The target is an addiction module antidote protein from Fibrobacteraceae.

Target sequence: MKSMKKRDAEVTDLDVADLLKTEEDVILLLEEALAANDPVLWQRCLEHAARSAGMAKIAKKAGLNRESLYKALKEDAHPRFDTVMRVLKAMGLKLVIAPCVAEKKTRYSAKRGGVKR

Starting minibinder: SEELREELRELREERVALKALLDALLRAEAKGGTEETRARIVNARFAIRRTERMIERVEAALA

Computed backbone of the complex, before any changes:
């Protein structure tokens, strides 16, 4: 990661493209976008991820021309879910299903020794 | 190596700065945040996790 002597410009400017260097970075960004539970932010982050992998390459693998991919990934777009799945697959990614944890409220166990309940 | 230790120091400073930024963004969100506030929170959380993974890798290389 670049030095944080200018961290406000890098993070506050919201240009995550400079931070997306590896597949792991893409996965971390998309995980945070999904956790936010905000479809518009998901669309923004998916666009950033696709751009980091190469829009023309991703469009070809997803069966879309480049302009159609740009349109599908705009933050105010409403792409079909199959389109989203094709884009993710083109990036070498897949969605997995995990149980939802209760909202970020602390819970405690009824058992002695305490675990969240 | 000395280069890895310097990198680790810089990454740890970055993590502190990013966590402070996230705290400020969360306070702003609590006061009626915007879509942009929520976007910056996502970016900050991503950056923190990325930095933590880098720290782990440098720590392992120094071990």
């Amino acid at each position: 990661m670049k030095s944080m002597k200018k961290r406000d410009a890098e993070v506050t400017d919201l240009d995550v493209a400079d931070l997306l260097k590896t597949e792991e970075d893409v996965i971390l960004l998309l995980e945070e976008a999904l956790a936010a539970n905000d479809p518009v932010l998901w669309q923004r982050c998916l666009e950033h991820a696709a751009r980091s992998a190469g829009m023309a390459k991703i469009a070809k693998k997803a069966g879309l021309n480049r302009e159609s991919l740009y349109k599908a990934l705009k933050e105010d777009a409403h792409p079909r879910f199959d389109t989203v799945m094709r884009v993710l697959k083109a990036m070498g990614l897949k969605l997995v299903i995990a149980p939802c944890v209760a909202e970020k409220k602390t819970r405690y166990s009824a058992k002695r020794g305490g675990v969240k309940r | 190596s000395e280069e890895l230790r310097e990198e680790l120091r810089e990454l740890r400073e970055e993590r502190v700065a990013l966590k402070a930024l996230l705290d400020a963004l969360l306070r702003a969100e609590a006061k009626g945040g915007t879509e942009e506030t929520r976007a910056r929170i996502v970016n900050a959380r991503f950056a923190i996790r990325r930095t933590e993974r880098m720290i782990e890798r440098v720590e392992a290389a120094l071990a």

All structures here are predicted, and every verdict on binding comes from scoring their interfaces, not from measurement.

## Mutant 1

In the binder's first helix, E14 has no lasting target contact and L21 only grazes target V11 and T12. What does E14R + L21Y do?

Prediction: The pair boosts binding and becomes the working design. Y21 packs against target V11, T12 and L14 and hydrogen-bonds to the T12 backbone, while R14 brushes the target. Binder L18 also gains packing on target L14, and binder R40 pairs with target D13. The larger ring plausibly covers this loop better, though neither mutation is tested alone.

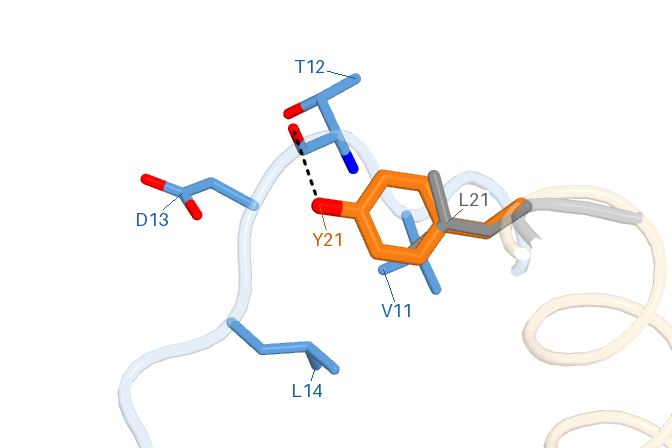
L21Y near target V11 to L14, with the old binder overlaid on the new pose: old side chain gray, new orange, target residues blue. These views use one predicted model apiece and draw its polar contacts as dashes; the text counts only contacts that most of the models share.

## Mutant 2

Binder E56, in the second helix, has no regular partner on the target. Does E56Q matter?

Prediction: Binding is essentially unchanged. Q56 is equally unengaged, and the working design keeps E56.

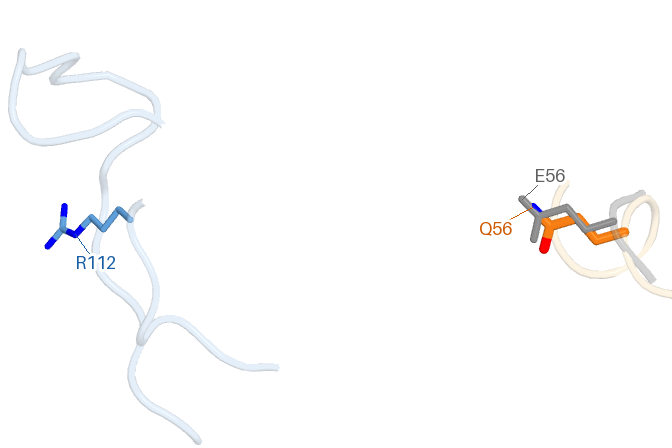
E56Q with target R112.

## Mutant 3

Binder Y21 lies against the target's V11–L14 loop. How does Y21R fare?

Prediction: It sharply diminishes binding, so Y21 stays. R21 finds no lasting contact, and binder L18 loses its packing. A flexible, charged chain seems poorly suited to this partly hydrophobic loop.

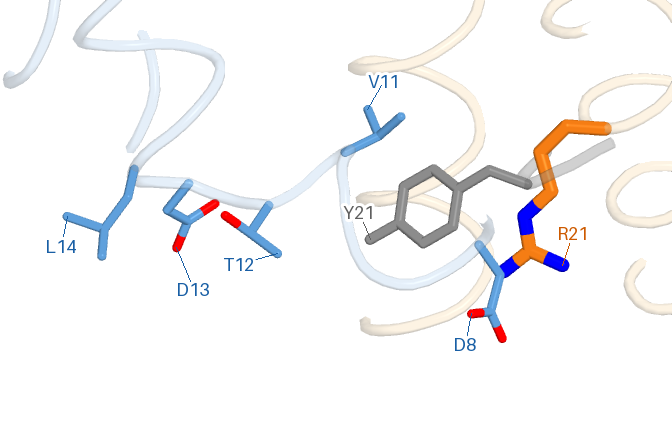
Y21R with target D8 and V11 to L14.

## Mutant 4

Binder R9 does not engage the target, while Y21 holds the loop. What follows from R9K + Y21K?

Prediction: Binding is diminished, and neither mutation is kept. K9 remains unengaged, and K21 only skims target E10 and V11. Lost loop contact is the likelier cause, although R9K is not isolated.

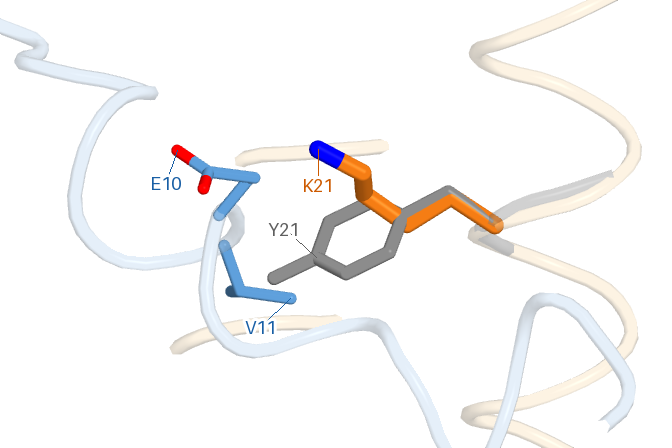
Y21K near target E10 and V11, with the old binder overlaid on the new pose.

## Mutant 5

Binder F46, in the second helix, nestles among target L19, L20, D25, L28 and L29. What is the effect of F46W?

Prediction: The mutation diminishes binding and is dropped. W46 keeps those contacts, reaches target V16 and hydrogen-bonds to the D25 backbone, but binder L18 and Y21 lose some loop packing. The larger ring may shift how the binder sits.

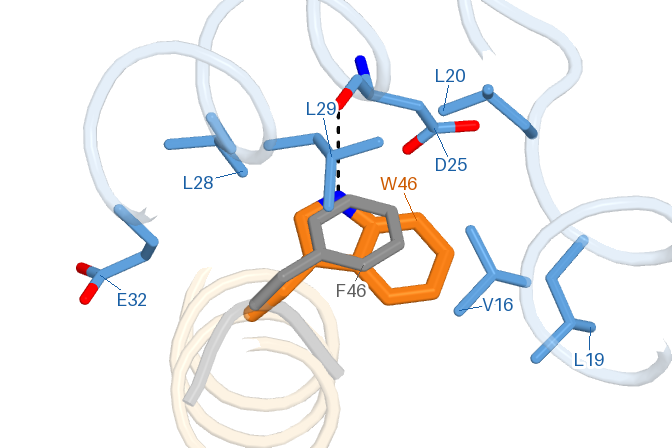
F46W among target V16, L19, L20, D25, L28 and L29.

## Mutant 6

Binder V42 rests against target E32. What happens with V42Y?

Prediction: Binding is greatly diminished, and V42 stays. The mutant cannot be placed reliably, so its contacts are unknown. Tyrosine may be too bulky this close to the target helix.

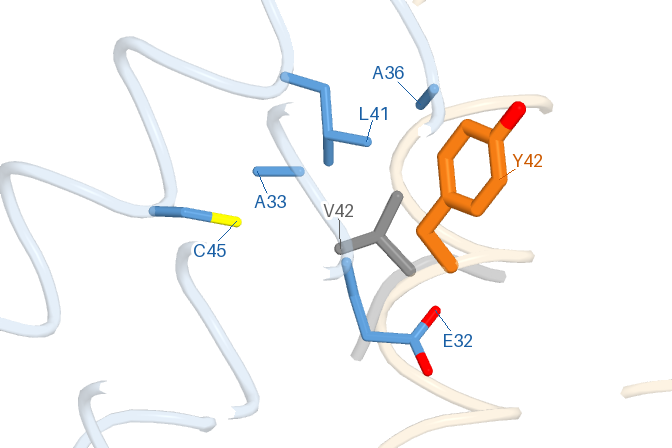
V42Y with target E32, A33, A36, L41 and C45.

## Mutant 7

Binder R49 forms salt bridges with target E31 and E32 and packs on L28 and E32. What does R49Y do?

Prediction: It strongly diminishes binding, leaving no trustworthy pose, and is discarded. Tyrosine offers a packing surface but no positive charge, which these glutamates probably require.

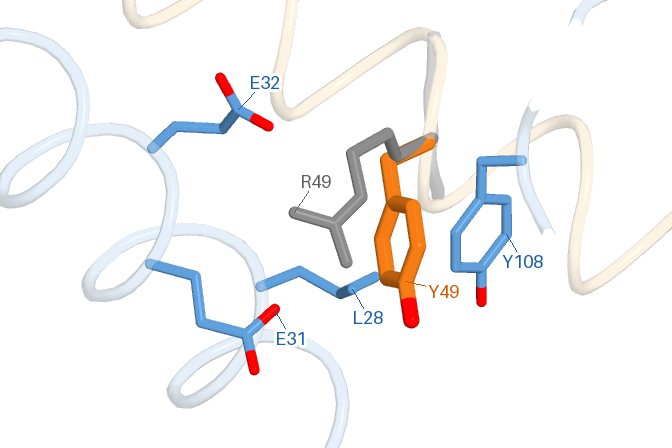
R49Y overlaid on the earlier pose, near target L28, E31 and E32.

## Mutant 8

Binder A44 lightly touches target L14, and binder R45 lies against target E32. How does A44I + R45H compare?

Prediction: Together they diminish binding severely, so the working design stands. The pose is uncertain. Isoleucine could crowd the loop, or the shorter, mostly neutral histidine could suit E32 poorly; this mutant cannot separate the two.

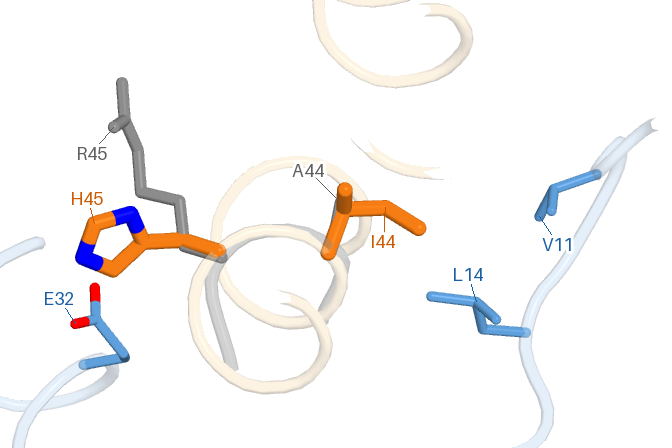
A44I + R45H overlaid on the earlier pose, near target V11, L14 and E32.

## Mutant 9

Binder R49 pairs with target E31 and E32, while binder R53 pairs with target E24 and packs on L28. What about R49Y + R53M?

Prediction: Binding is heavily diminished, and both arginines stay. No dependable pose emerges. Two charges facing an acidic helix are gone, but R49Y already does such damage alone, so little can be concluded about R53M.

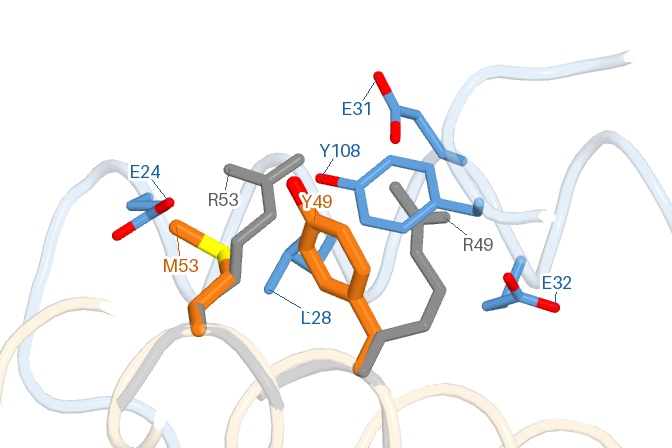
R49Y + R53M overlaid on the earlier pose, near target E24, L28, E31 and E32.

## Mutant 10

Binder F46 sits in the target's leucine-rich patch. What does F46L bring?

Prediction: It diminishes binding drastically and is set aside. The binder's placement becomes unclear. With both a smaller and a larger hydrophobic residue trailing phenylalanine, the patch appears selective for size and shape.

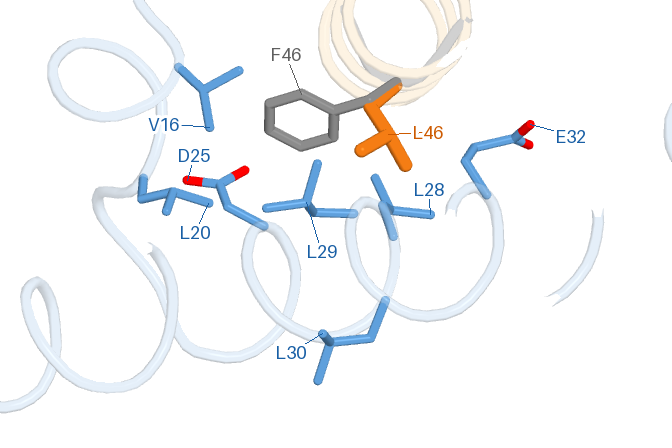
F46L overlaid on the earlier pose, near target V16, L20, D25, L28 and L29.

## Mutant 11

Binder Y21 packs along the target loop and hydrogen-bonds to the T12 backbone. What is the result of Y21N?

Prediction: Binding holds about level, and the working design retains Y21. N21 packs on target A9 and hydrogen-bonds to its backbone. Binder L18 loses its packing, but binder N43 gains hydrogen bonds to target D13 and the V11 backbone. These new contacts may compensate, suggesting that the loop can be held without a ring.

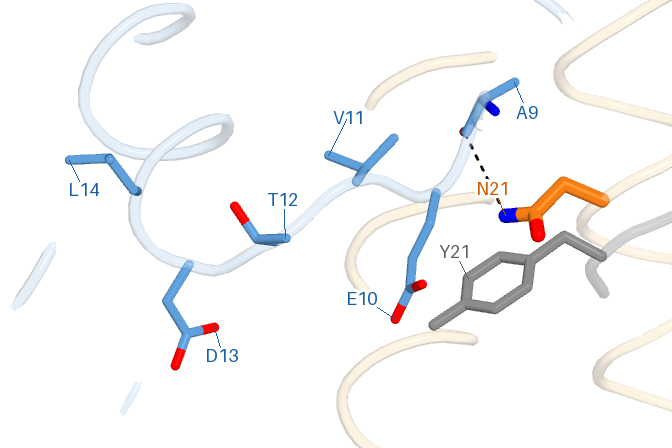
Y21N with target A9 to L14.

## Mutant 12

Binder N43, in the second helix, packs against target L14 and V16. What does N43D change?

Prediction: Binding gets a boost, and N43D joins the working design. D43 still touches V16 and forms a salt bridge with target R44, against which binder A39 now packs. Binder E36 gives up its own bridge to R44, and Y21 lets go of target T12. Aspartate, similar in size to asparagine, seems to give R44 a better-placed partner.

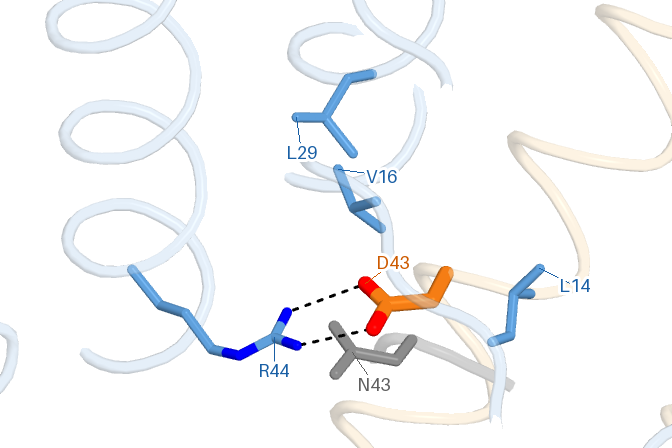
N43D with target L14, V16, L29 and R44.

## Mutant 13

Binder R45 leans on target E32. How does R45M do?

Prediction: Binding is steeply diminished, so R45 remains. The mutant has no convincing pose. Methionine is long but neutral, which suggests that arginine's charge matters near E32 even without a modelled salt bridge.

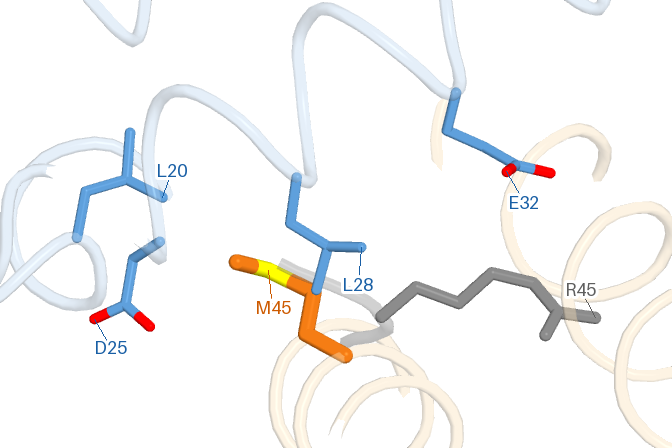
R45M with target L20, D25, L28 and E32.

## Mutant 14

Binder L25 has no persistent target contact, while F46 occupies the leucine patch. What comes of L25V + F46W?

Prediction: This pair diminishes binding and is not adopted. V25 stays unengaged. W46 again adds target V16 and the D25 backbone bond, while binder Y21 slips off target L14. Given mutant 5, tryptophan is the likelier cause despite its extra contacts.

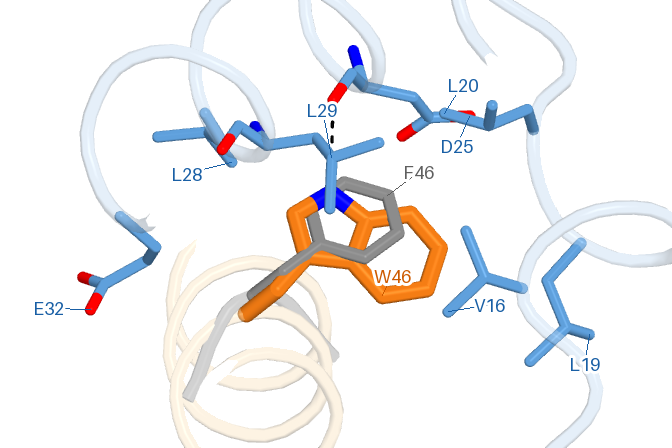
F46W among target V16, L19, L20, D25, L28 and L29.

## Mutant 15

Binder E3, near the start of the first helix, makes no stable target contact. Does E3A have an effect?

Prediction: Binding barely moves, and E3 is retained. A3 also lies clear of the target, which probably explains the indifference.

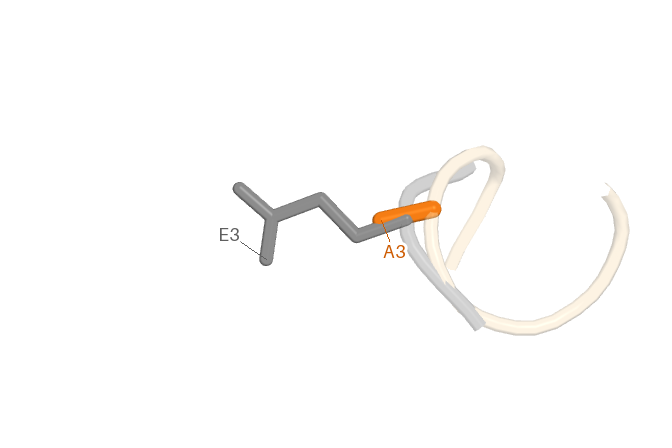
E3A, with no target residue close enough to draw.

## Mutant 16

Binder R50 forms a salt bridge with target D25, hydrogen-bonds to the L19 backbone and packs on both residues. What does R50A do?

Prediction: It greatly diminishes binding and is rejected. No reliable pose remains. Alanine lacks the reach, charge and side-chain hydrogen bonding of arginine, and any of these losses could contribute.

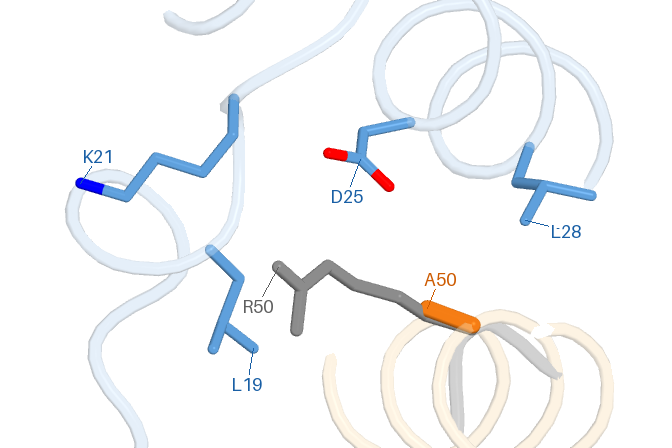
R50A overlaid on the earlier pose, near target L19, K21, D25 and L28.

## Mutant 17

Binder L25 is not engaged with the target, and R45 contacts target E32. How does L25F + R45L fare?

Prediction: Binding is sharply diminished, and neither mutation carries forward. The pose is again doubtful. Losing R45 could suffice, as in mutant 13, though L25F may contribute.

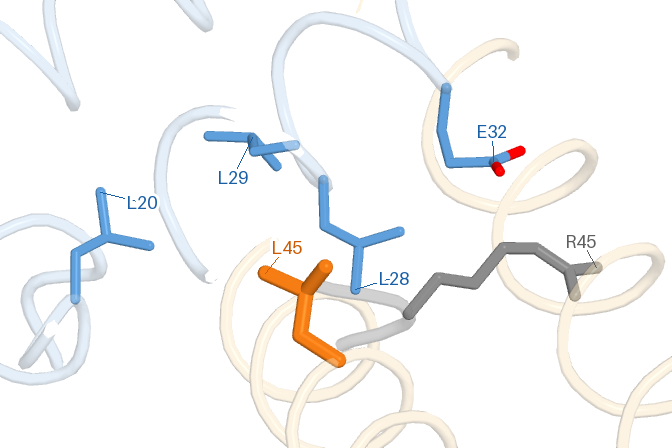
R45L with target L20, L28, L29 and E32.

## Mutant 18

Binder R50 links target D25 and the L19 backbone. What happens with R50M?

Prediction: The mutation severely diminishes binding, so R50 stays. The complex cannot be modelled with confidence. Methionine keeps much of the length that alanine lacks, so arginine's charged, hydrogen-bonding tip is probably what counts.

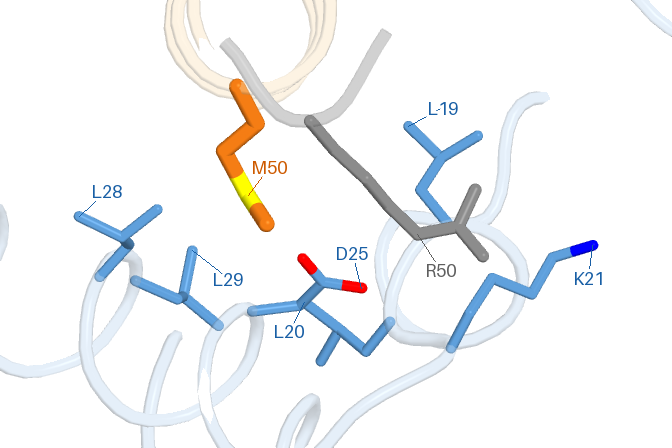
R50M with target L19, L20, K21, D25, L28 and L29.

## Mutant 19

Binder L18 packs on target V11 and L14, while binder R53 pairs with target E24 and touches L28. What does L18V + R53E do?

Prediction: Binding is strongly diminished, and both mutations are discarded. There is no credible pose. E53 would be expected to repel E24, and the shorter valine may not reach the loop, but their shares are unresolved.

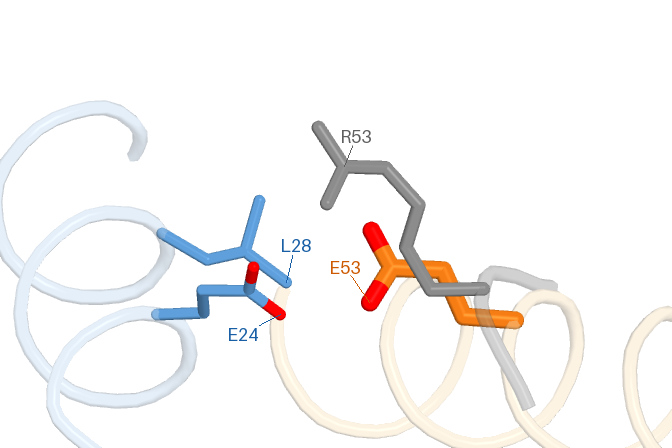
R53E with target E24 and L28.

## What the predictions favor

The best design is mutant 12, which carries E14R + L21Y + N43D and is predicted to bind far better than the starting minibinder.

Final sequence: SEELREELRELRERRVALKAYLDALLRAEAKGGTEETRARIVDARFAIRRTERMIERVEAALA

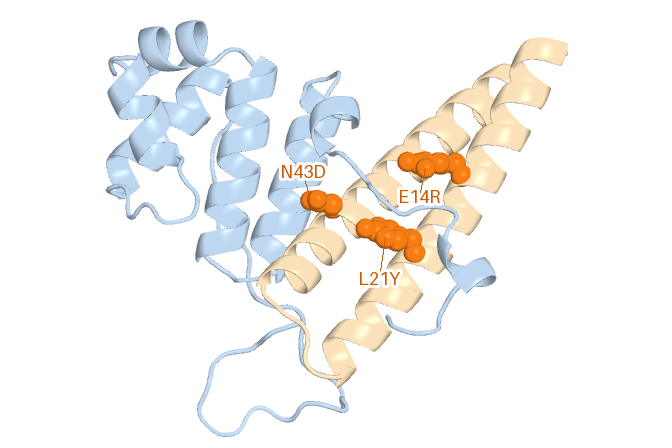
The final complex, with the target pale blue, the binder pale orange and side chains that differ from the start as orange spheres.

The predictions favor a second helix with a hydrophobic anchor flanked by charges. Binder F46 fits the patch around target L19, L20, L28 and L29 better than leucine or tryptophan. Arginines line the acidic surface beside it: binder R45 and R49 at target E32, R49 also at E31, R50 at D25, and R53 and R57 at E24. Single mutations support keeping R45, R49 and R50, whereas R53 is changed only in pairs and R57 is untested. Binder position 43 favors aspartate facing target R44, and position 42 favors compact valine over tyrosine.

On the first helix, binder L18 and Y21 cover target V11 and L14. Position 21 also accepts asparagine, but the mutants with arginine or lysine there fare worse. The main things to avoid are positive charge at 21, bulk at 42, a resized anchor at 46 and neutral replacements for the arginines facing the target's acidic helix.